Design review: a nanobody against a cyclic nucleotide-binding domain protein from Priestia

Target, a cyclic nucleotide-binding domain-containing protein (possibly one domain of it): MTNFAANVFFYEKRKGHLAKLTAICDSIEGFPLDYTAESLLDIELLYREIEKKEKWSIFQTSKEEFEEMMFVYFGEVVIESLTGAEWVIAEHPLLQGEQVMGIEYNAYAIYATAGFEDLNDQPLHHLFYEYERFTRRKAI
Starting binder, a 115-residue nanobody: QVQLQESGGGLVQAGGSLRLSCAASGSTVSGNDVTWYRQAPGKQREWVATMSDEGSGSYASSVEGRFTLSRDNAKNTVYLQMNSLKPEDTAVYYCNLYVDYRKYWGQGTQVTVSS

Residues are numbered sequentially along each chain as shown, not by an antibody scheme. Every structure and outcome here is computed, not measured: the verdicts reflect how favorably a structure prediction model judges each variant's interface.

The site is mostly helical. Target Leu41, Leu45, Leu46, Ile50 and Phe59 offer greasy surface, with charged Glu38, Asp42, Glu49, Lys52 and Lys53 among them. A loop at Ile28 to Phe31 borders one side, and Leu124, His125, Phe128 and Tyr129 form another patch.

In the starting model, the binder's CDR3 does much of the work. Tyr101 lies against Leu46, Glu49, Ile50 and Phe59, Tyr98 meets Leu45 and Glu49, Asp100 pairs with Lys53, and Lys103 pairs with Asp42. From CDR2, Asp53 pairs with Lys52, while Thr50 and Ser58 hydrogen-bond to His125. Framework Trp47 covers Leu41, His125, Phe128 and Tyr129. Each mutant below is compared with the incumbent, the best design up to that point.

1. The first mutant carries aspartate 53 to glutamate and tyrosine 98 to histidine. Its predicted affinity is essentially unchanged, and the starting design stays the incumbent. In CDR2, Glu53 keeps the salt bridge to target Lys52, as expected when one acid replaces another. In CDR3, His98 keeps a hydrogen bond to target Glu49 and its contact with Leu45, but no longer lies against Glu49. With both mutations present, small opposing effects could be hidden.

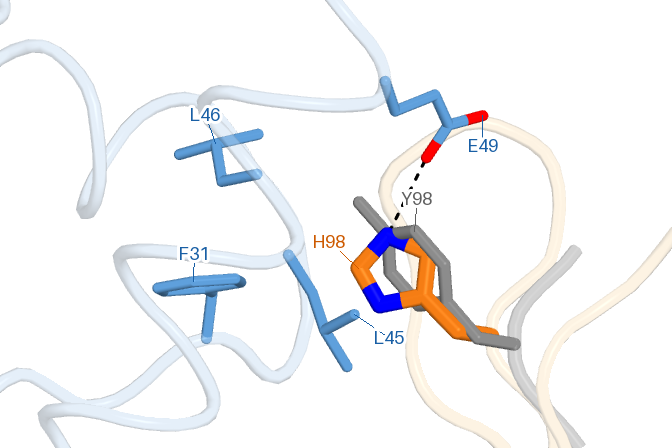
Tyrosine 98 to histidine near target Phe31, Leu45, Leu46 and Glu49, with the old side chain gray, the new one orange and the target blue. Each close-up shows one of several predicted models, with close polar atoms joined by dashes; the discussion ignores those that don't recur across predictions.

2. The next mutation is tyrosine 101 to valine, in CDR3. The mutant is predicted to bind more weakly, so the incumbent stays. Tyr101 had spread its ring over target Leu46, Glu49, Ile50 and Phe59, with its backbone hydrogen-bonded to Glu49. The model does not settle on a reliable placement for the mutant, so there are no new contacts to compare. A likely reason is size: valine is greasy but too small to cover what the ring covered.

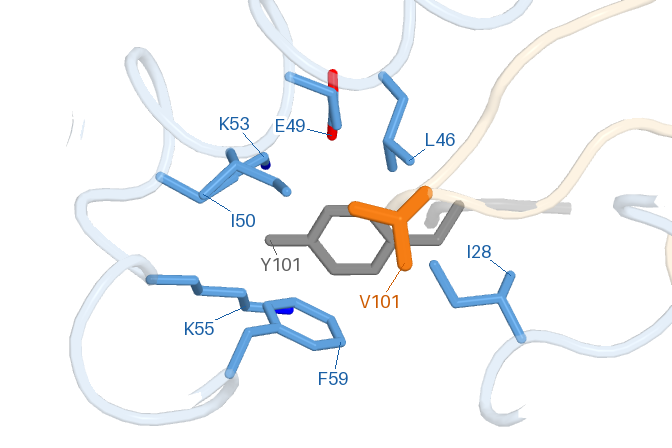
Tyrosine 101 to valine, shown with target residues including Leu46, Glu49, Ile50 and Phe59.

3. The same position is tested with tyrosine 101 to asparagine. The modelled interface deteriorates again, and the incumbent is retained. Asparagine is small and polar, where the tyrosine had laid an aromatic ring against leucine, isoleucine and phenylalanine on the target. Once more the mutant's pose is too uncertain to read contacts from. The probable cost is the lost ring, which asparagine's amide cannot replace on a greasy surface.

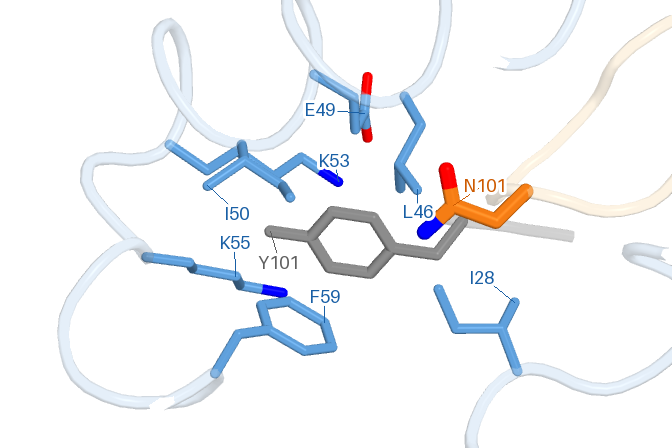
Tyrosine 101 to asparagine, shown with target residues including Leu46, Glu49, Ile50 and Phe59.

4. Two mutations come together here: serine 58 to aspartate in CDR2 and tyrosine 98 to arginine in CDR3. The pair is computed to be unfavorable, and the incumbent stands. Ser58 had hydrogen-bonded to target His125, and Tyr98 had touched Leu45 and Glu49. Neither replacement has a dependable modelled position. Arginine could in principle attract Glu49, but placing a charge beside Leu45 may be costly; the pair cannot show which mutation does the harm.

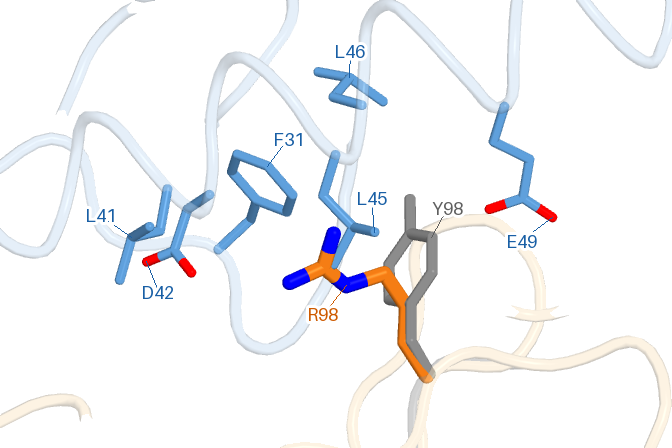
Tyrosine 98 to arginine, laid onto the earlier design's pose, near target Leu41, Asp42, Leu45 and Glu49.

5. Serine 58 to glycine strips this CDR2 position of its side chain. Predicted affinity holds level, and the incumbent does not change. The serine's hydrogen bond to target His125 disappears, leaving only faint contact with Leu124 and Tyr129, and Tyr101 loses its touch on Ile50. That so little changes suggests that the serine's hydrogen bond contributes little to the predicted binding.

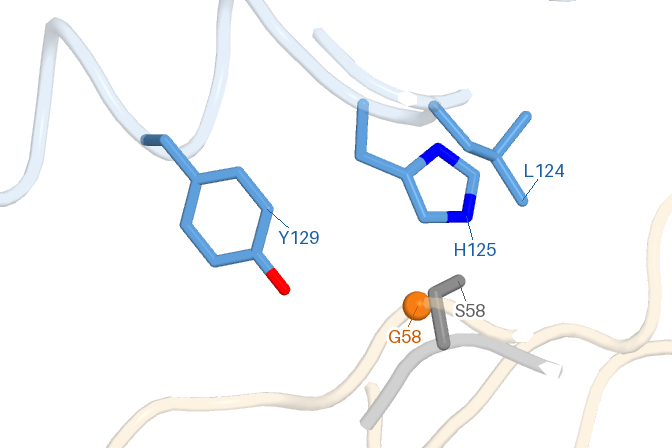
Serine 58 to glycine, near target Leu124, His125 and Tyr129.

6. Arginine 102 to lysine swaps one positive charge for another in CDR3. The modelled interface comes out about even, so the incumbent is kept. Arg102 had only grazed target Glu29, whereas Lys102 forms a salt bridge with it. Gly31 also gains a backbone hydrogen bond to Lys52, but Tyr98 and Tyr101 both lose their hydrogen bonds to Glu49. These gains and losses may offset each other, which would fit the flat result.

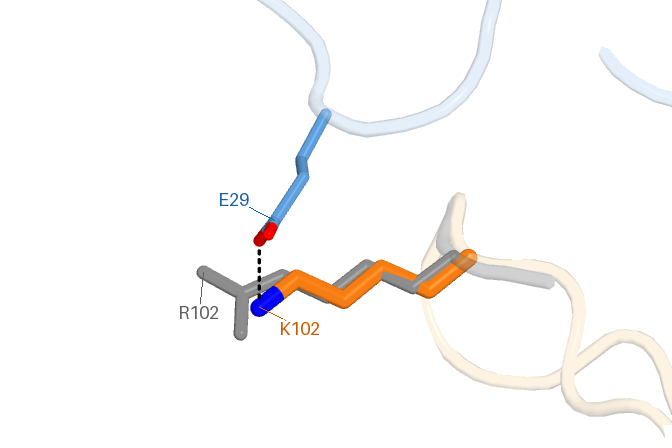
Arginine 102 to lysine, beside target Glu29.

7. Tyrosine 59 to tryptophan enlarges an aromatic side chain at the end of CDR2. The mutant is predicted to bind about as well as the incumbent, which remains in place. Tyr59 had reached target Tyr129 through a backbone hydrogen bond, not through its ring. In the mutant that bond is gone and only slight contact with Tyr129 remains. The larger ring finds no new partner, which probably explains why it brings no benefit.

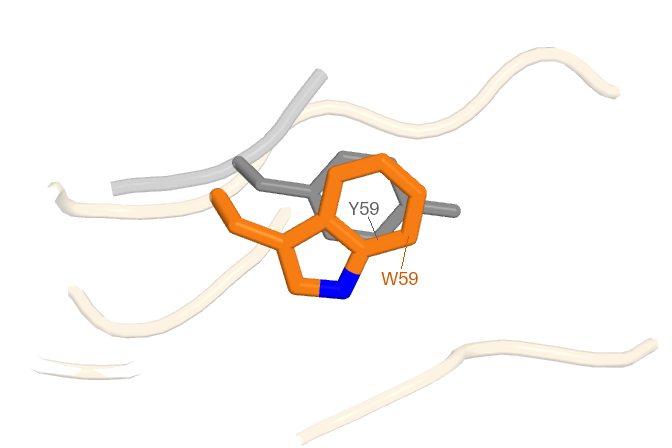
Tyrosine 59 to tryptophan, with no target residue close enough to be drawn.

8. This mutant combines tyrosine 101 to tryptophan with lysine 103 to aspartate, both in CDR3. It is predicted to bind more weakly, and the incumbent is unchanged. Lys103 had formed a salt bridge with target Asp42; an aspartate there would set two negative charges near each other, a plausible source of the loss. Tryptophan keeps an aromatic group at 101 but is bulkier. The model gives no trustworthy pose, and the two effects cannot be separated.

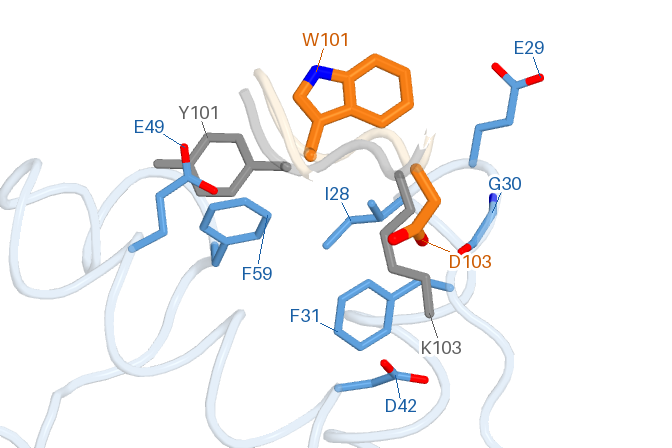
Tyrosine 101 to tryptophan and lysine 103 to aspartate, laid onto the earlier design's pose, near target Phe31, Asp42, Glu49 and Phe59.

9. Serine 58 to histidine is paired with tyrosine 101 to phenylalanine. Predicted affinity increases, and this mutant becomes the incumbent. His58 gives up the hydrogen bond to target His125 and rests on Leu124 instead. Phe101 keeps the tyrosine's contacts with Leu46, Glu49, Ile50 and Phe59 and adds the flanks of Lys53 and Lys55, though its backbone hydrogen bond to Glu49 is lost. Gly31 gains one to Lys52, while Tyr98 loses its hydrogen bond to Glu49. Broader greasy contact is the likely benefit, but the credit belongs to the pair.

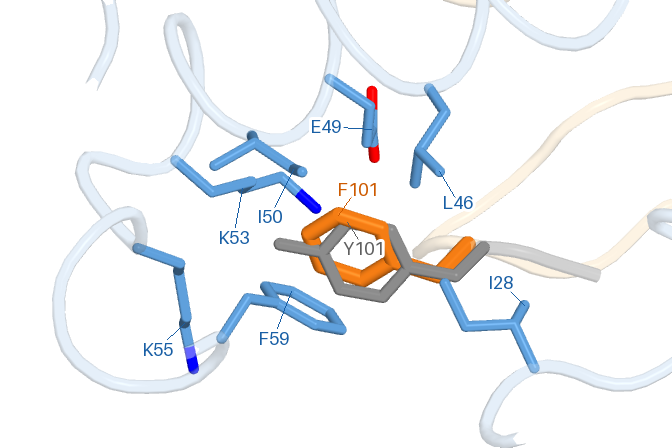
Tyrosine 101 to phenylalanine, near target Leu46, Glu49, Ile50, Lys53, Lys55 and Phe59.

10. On the new incumbent, glycine 31 to valine alters CDR1. The modelled interface deteriorates, and the mutation is not carried forward. Gly31 had offered a backbone hydrogen bond to target Lys52; Val31 has no lasting contact with the target. Elsewhere, Tyr59 loses its backbone hydrogen bond to Tyr129 and Thr50 moves off Leu124, while His58 gains contact with His125. Valine's added bulk may disturb a spot where only the backbone was useful.

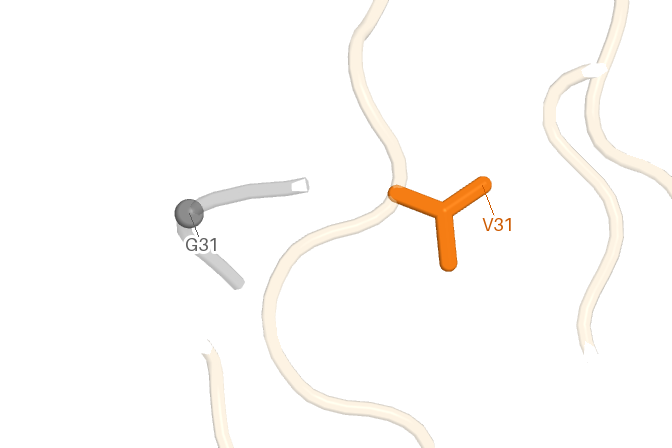
Glycine 31 to valine, with the old binder laid onto the new pose and no target residue close enough to be drawn.

11. Aspartate 100 to isoleucine replaces a charged CDR3 side chain with a greasy one. The mutant is predicted to bind far more weakly, a large drop, and the incumbent stays. Asp100 had formed a salt bridge with target Lys53 and a backbone hydrogen bond to Glu49, despite its own negative charge lying near that glutamate. The mutant's placement is unreliable. Isoleucine can neither pair with the lysine nor hydrogen-bond through its side chain, which probably accounts for much of the loss.

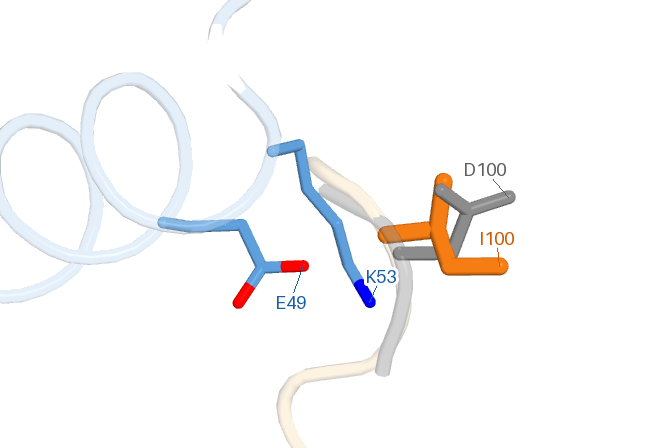
Aspartate 100 to isoleucine, near target Glu49 and Lys53.

12. Phenylalanine 101 to tryptophan tests a larger ring at the centre of CDR3. It is computed to be unfavorable, and the incumbent keeps Phe101. Trp101 still meets target Leu46, Glu49, Lys53, Lys55 and Phe59 but loses Ile50, and the backbone hydrogen bond from Gly31 to Lys52 also goes. The contacts change only modestly; the simplest inference is that tryptophan is somewhat too large to fit here as well as phenylalanine.

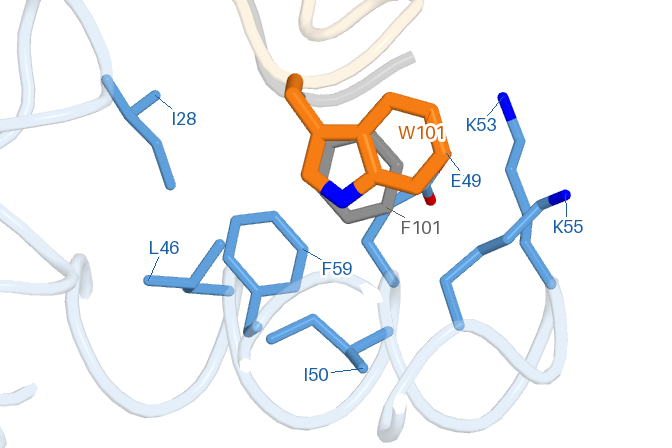
Phenylalanine 101 to tryptophan, near target Leu46, Glu49, Ile50, Lys53, Lys55 and Phe59.

13. Threonine 50 to isoleucine in CDR2 joins phenylalanine 101 to tyrosine, which restores the original residue at 101. Predicted affinity decreases, and neither mutation is kept. Ile50 of the binder still touches target Leu124 and His125 but cannot make the threonine's hydrogen bond to His125. Tyr101 regains its backbone hydrogen bond to Glu49 yet loses contact with Lys53 and Lys55. Trp47 and Tyr59 also lose contacts with Tyr129. The missing threonine hydroxyl may contribute, but the pair leaves the blame shared.

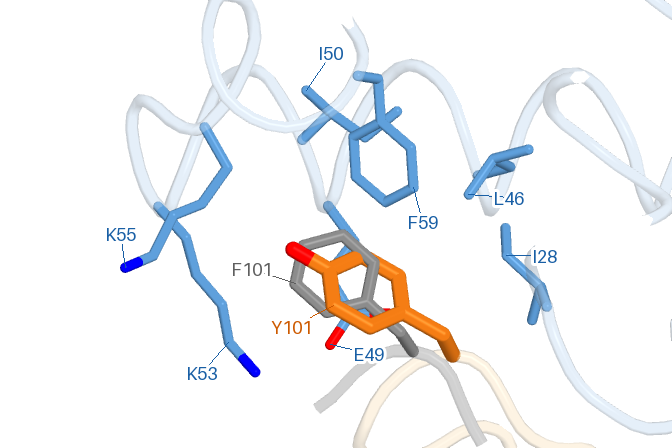
Phenylalanine 101 to tyrosine, near target Leu46, Glu49, Ile50, Lys53, Lys55 and Phe59.

14. Tyrosine 98 to phenylalanine removes a single hydroxyl from CDR3. The mutant is predicted to bind more tightly and becomes the incumbent. Both residues touch the same target neighbours, Phe31, Leu45 and Glu49, so the contacts alone do not explain the gain. In the previous incumbent, Tyr98 had no hydrogen bond to the target. Leaving a polar hydroxyl unpaired beside greasy side chains can be costly, and its removal is a reasonable explanation.

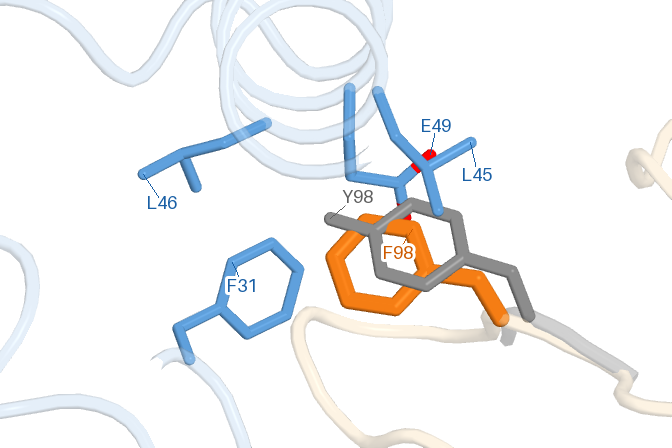
Tyrosine 98 to phenylalanine, near target Phe31, Leu45, Leu46 and Glu49.

15. Aspartate 100 to asparagine keeps the side chain's size almost the same but removes its charge. Predicted affinity is practically unaltered, and the incumbent remains. The salt bridge to target Lys53 becomes a hydrogen bond, while the backbone hydrogen bond to Glu49 persists. Asparagine gives up an attraction to the lysine but also relieves the repulsion from the glutamate, and these effects may roughly cancel.

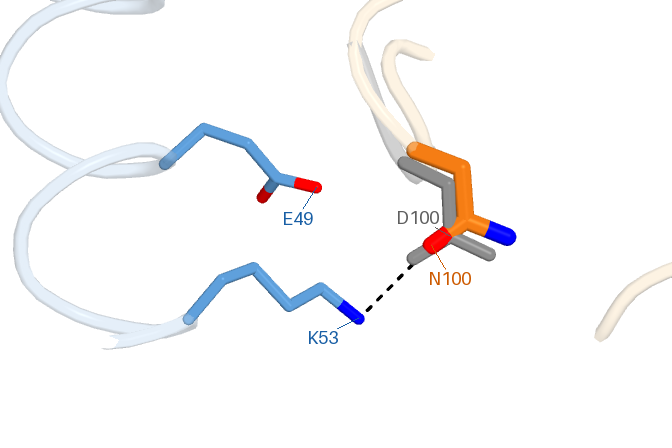
Aspartate 100 to asparagine, near target Glu49 and Lys53.

16. Serine 52 to threonine in CDR2 is combined with aspartate 100 to tyrosine in CDR3. The modelled interface worsens, so both mutations are dropped. Thr52 makes firmer contact with target Leu124 than the serine did. Tyr100 keeps the backbone hydrogen bond to Glu49 but loses the salt bridge to Lys53. Binder Asp33 and Asp53 both gain salt bridges with Arg48, yet these do not rescue the prediction. The lost partner for Lys53 is a likely factor, though the pairing prevents a firm assignment.

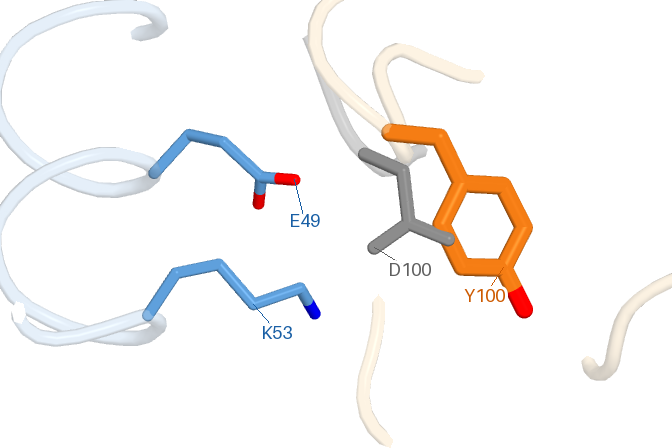
Aspartate 100 to tyrosine, near target Glu49 and Lys53.

17. Aspartate 33 to tyrosine exchanges a charged CDR1 side chain for an aromatic one. Predicted affinity increases, and this mutant takes over as the incumbent. Asp33 had touched target Leu45, a greasy neighbour that offers a negative charge nothing to pair with. Tyr33 covers Leu45 and reaches Leu124 as well, while Lys103 gains closer contact with Asp42. The ring's better match to two leucines is the probable reason.

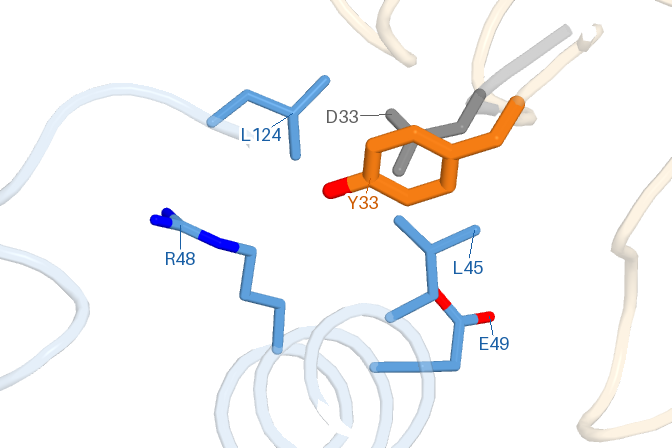
Aspartate 33 to tyrosine, near target Leu45, Arg48, Glu49 and Leu124.

18. Serine 52 to arginine puts a long, positive side chain into CDR2. The mutant is predicted to bind more weakly, and the incumbent stays. The binder's Ser52 had made only light contact with target Leu124. Arg52 instead brings its charge near target Lys52, also positive, and binder Asp53 loses its salt bridge with that same lysine. Repulsion between like charges is the natural inference.

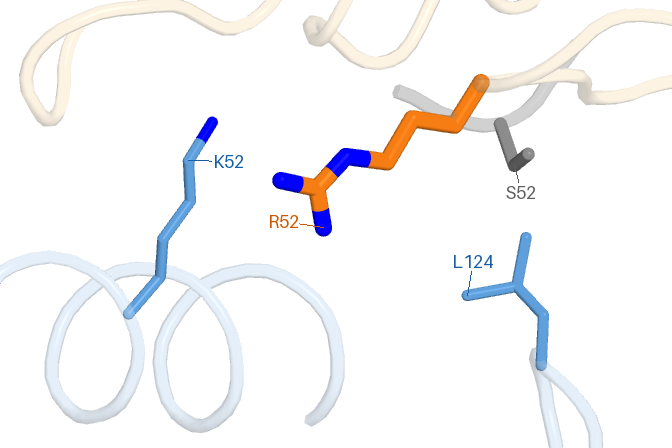
Serine 52 to arginine, near target Lys52 and Leu124.

The best design overall is therefore the mutant from paragraph 17. It differs from the start by aspartate 33 to tyrosine, serine 58 to histidine, tyrosine 98 to phenylalanine and tyrosine 101 to phenylalanine, and is predicted to bind far more tightly than the starting design.

Final binder: QVQLQESGGGLVQAGGSLRLSCAASGSTVSGNYVTWYRQAPGKQREWVATMSDEGSGHYASSVEGRFTLSRDNAKNTVYLQMNSLKPEDTAVYYCNLFVDFRKYWGQGTQVTVSS

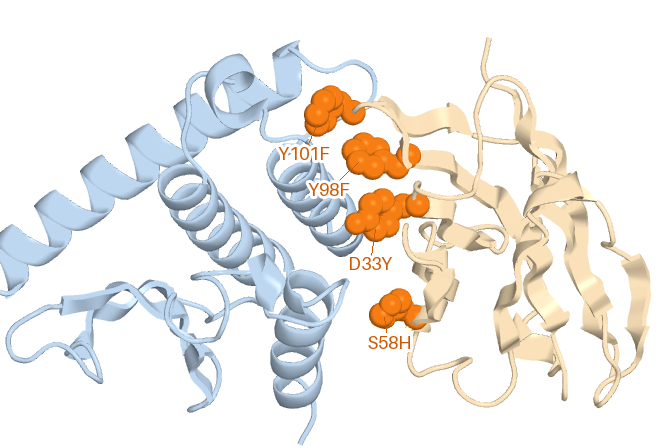
The whole final complex, with the target pale blue, the binder pale orange and the side chains that differ from the start shown as orange spheres.

What the predictions favor for this target is aromatic cover over its greasy surface, with charges placed only where they find an opposite partner. Position 101 carries the centre of the interface and wants a flat ring of phenylalanine's size: valine and asparagine fare worse, and so does tryptophan. Phenylalanine's edge over tyrosine there is less certain, because both comparisons involved a second mutation. Position 98 favors phenylalanine against Phe31 and Leu45, and position 33 favors tyrosine across Leu45 and Leu124.

Position 100 needs a polar side chain that can engage Lys53. Aspartate and asparagine serve about equally, isoleucine is much worse, and tyrosine also loses, though in company. Keep an acid at 53 for target Lys52, and avoid adding positive charge at 52. A positive residue at 103 suits Asp42, while either arginine or lysine is acceptable at 102, near Glu29.

Glycine is the better choice at 31, where its backbone can meet Lys52. Threonine at 50 is worth keeping for its hydrogen bond to His125, although its replacement was tested only alongside another mutation. Position 58 tolerates glycine, and histidine there belongs to a successful pair without proven credit of its own. Enlarging position 59 brings no predicted gain.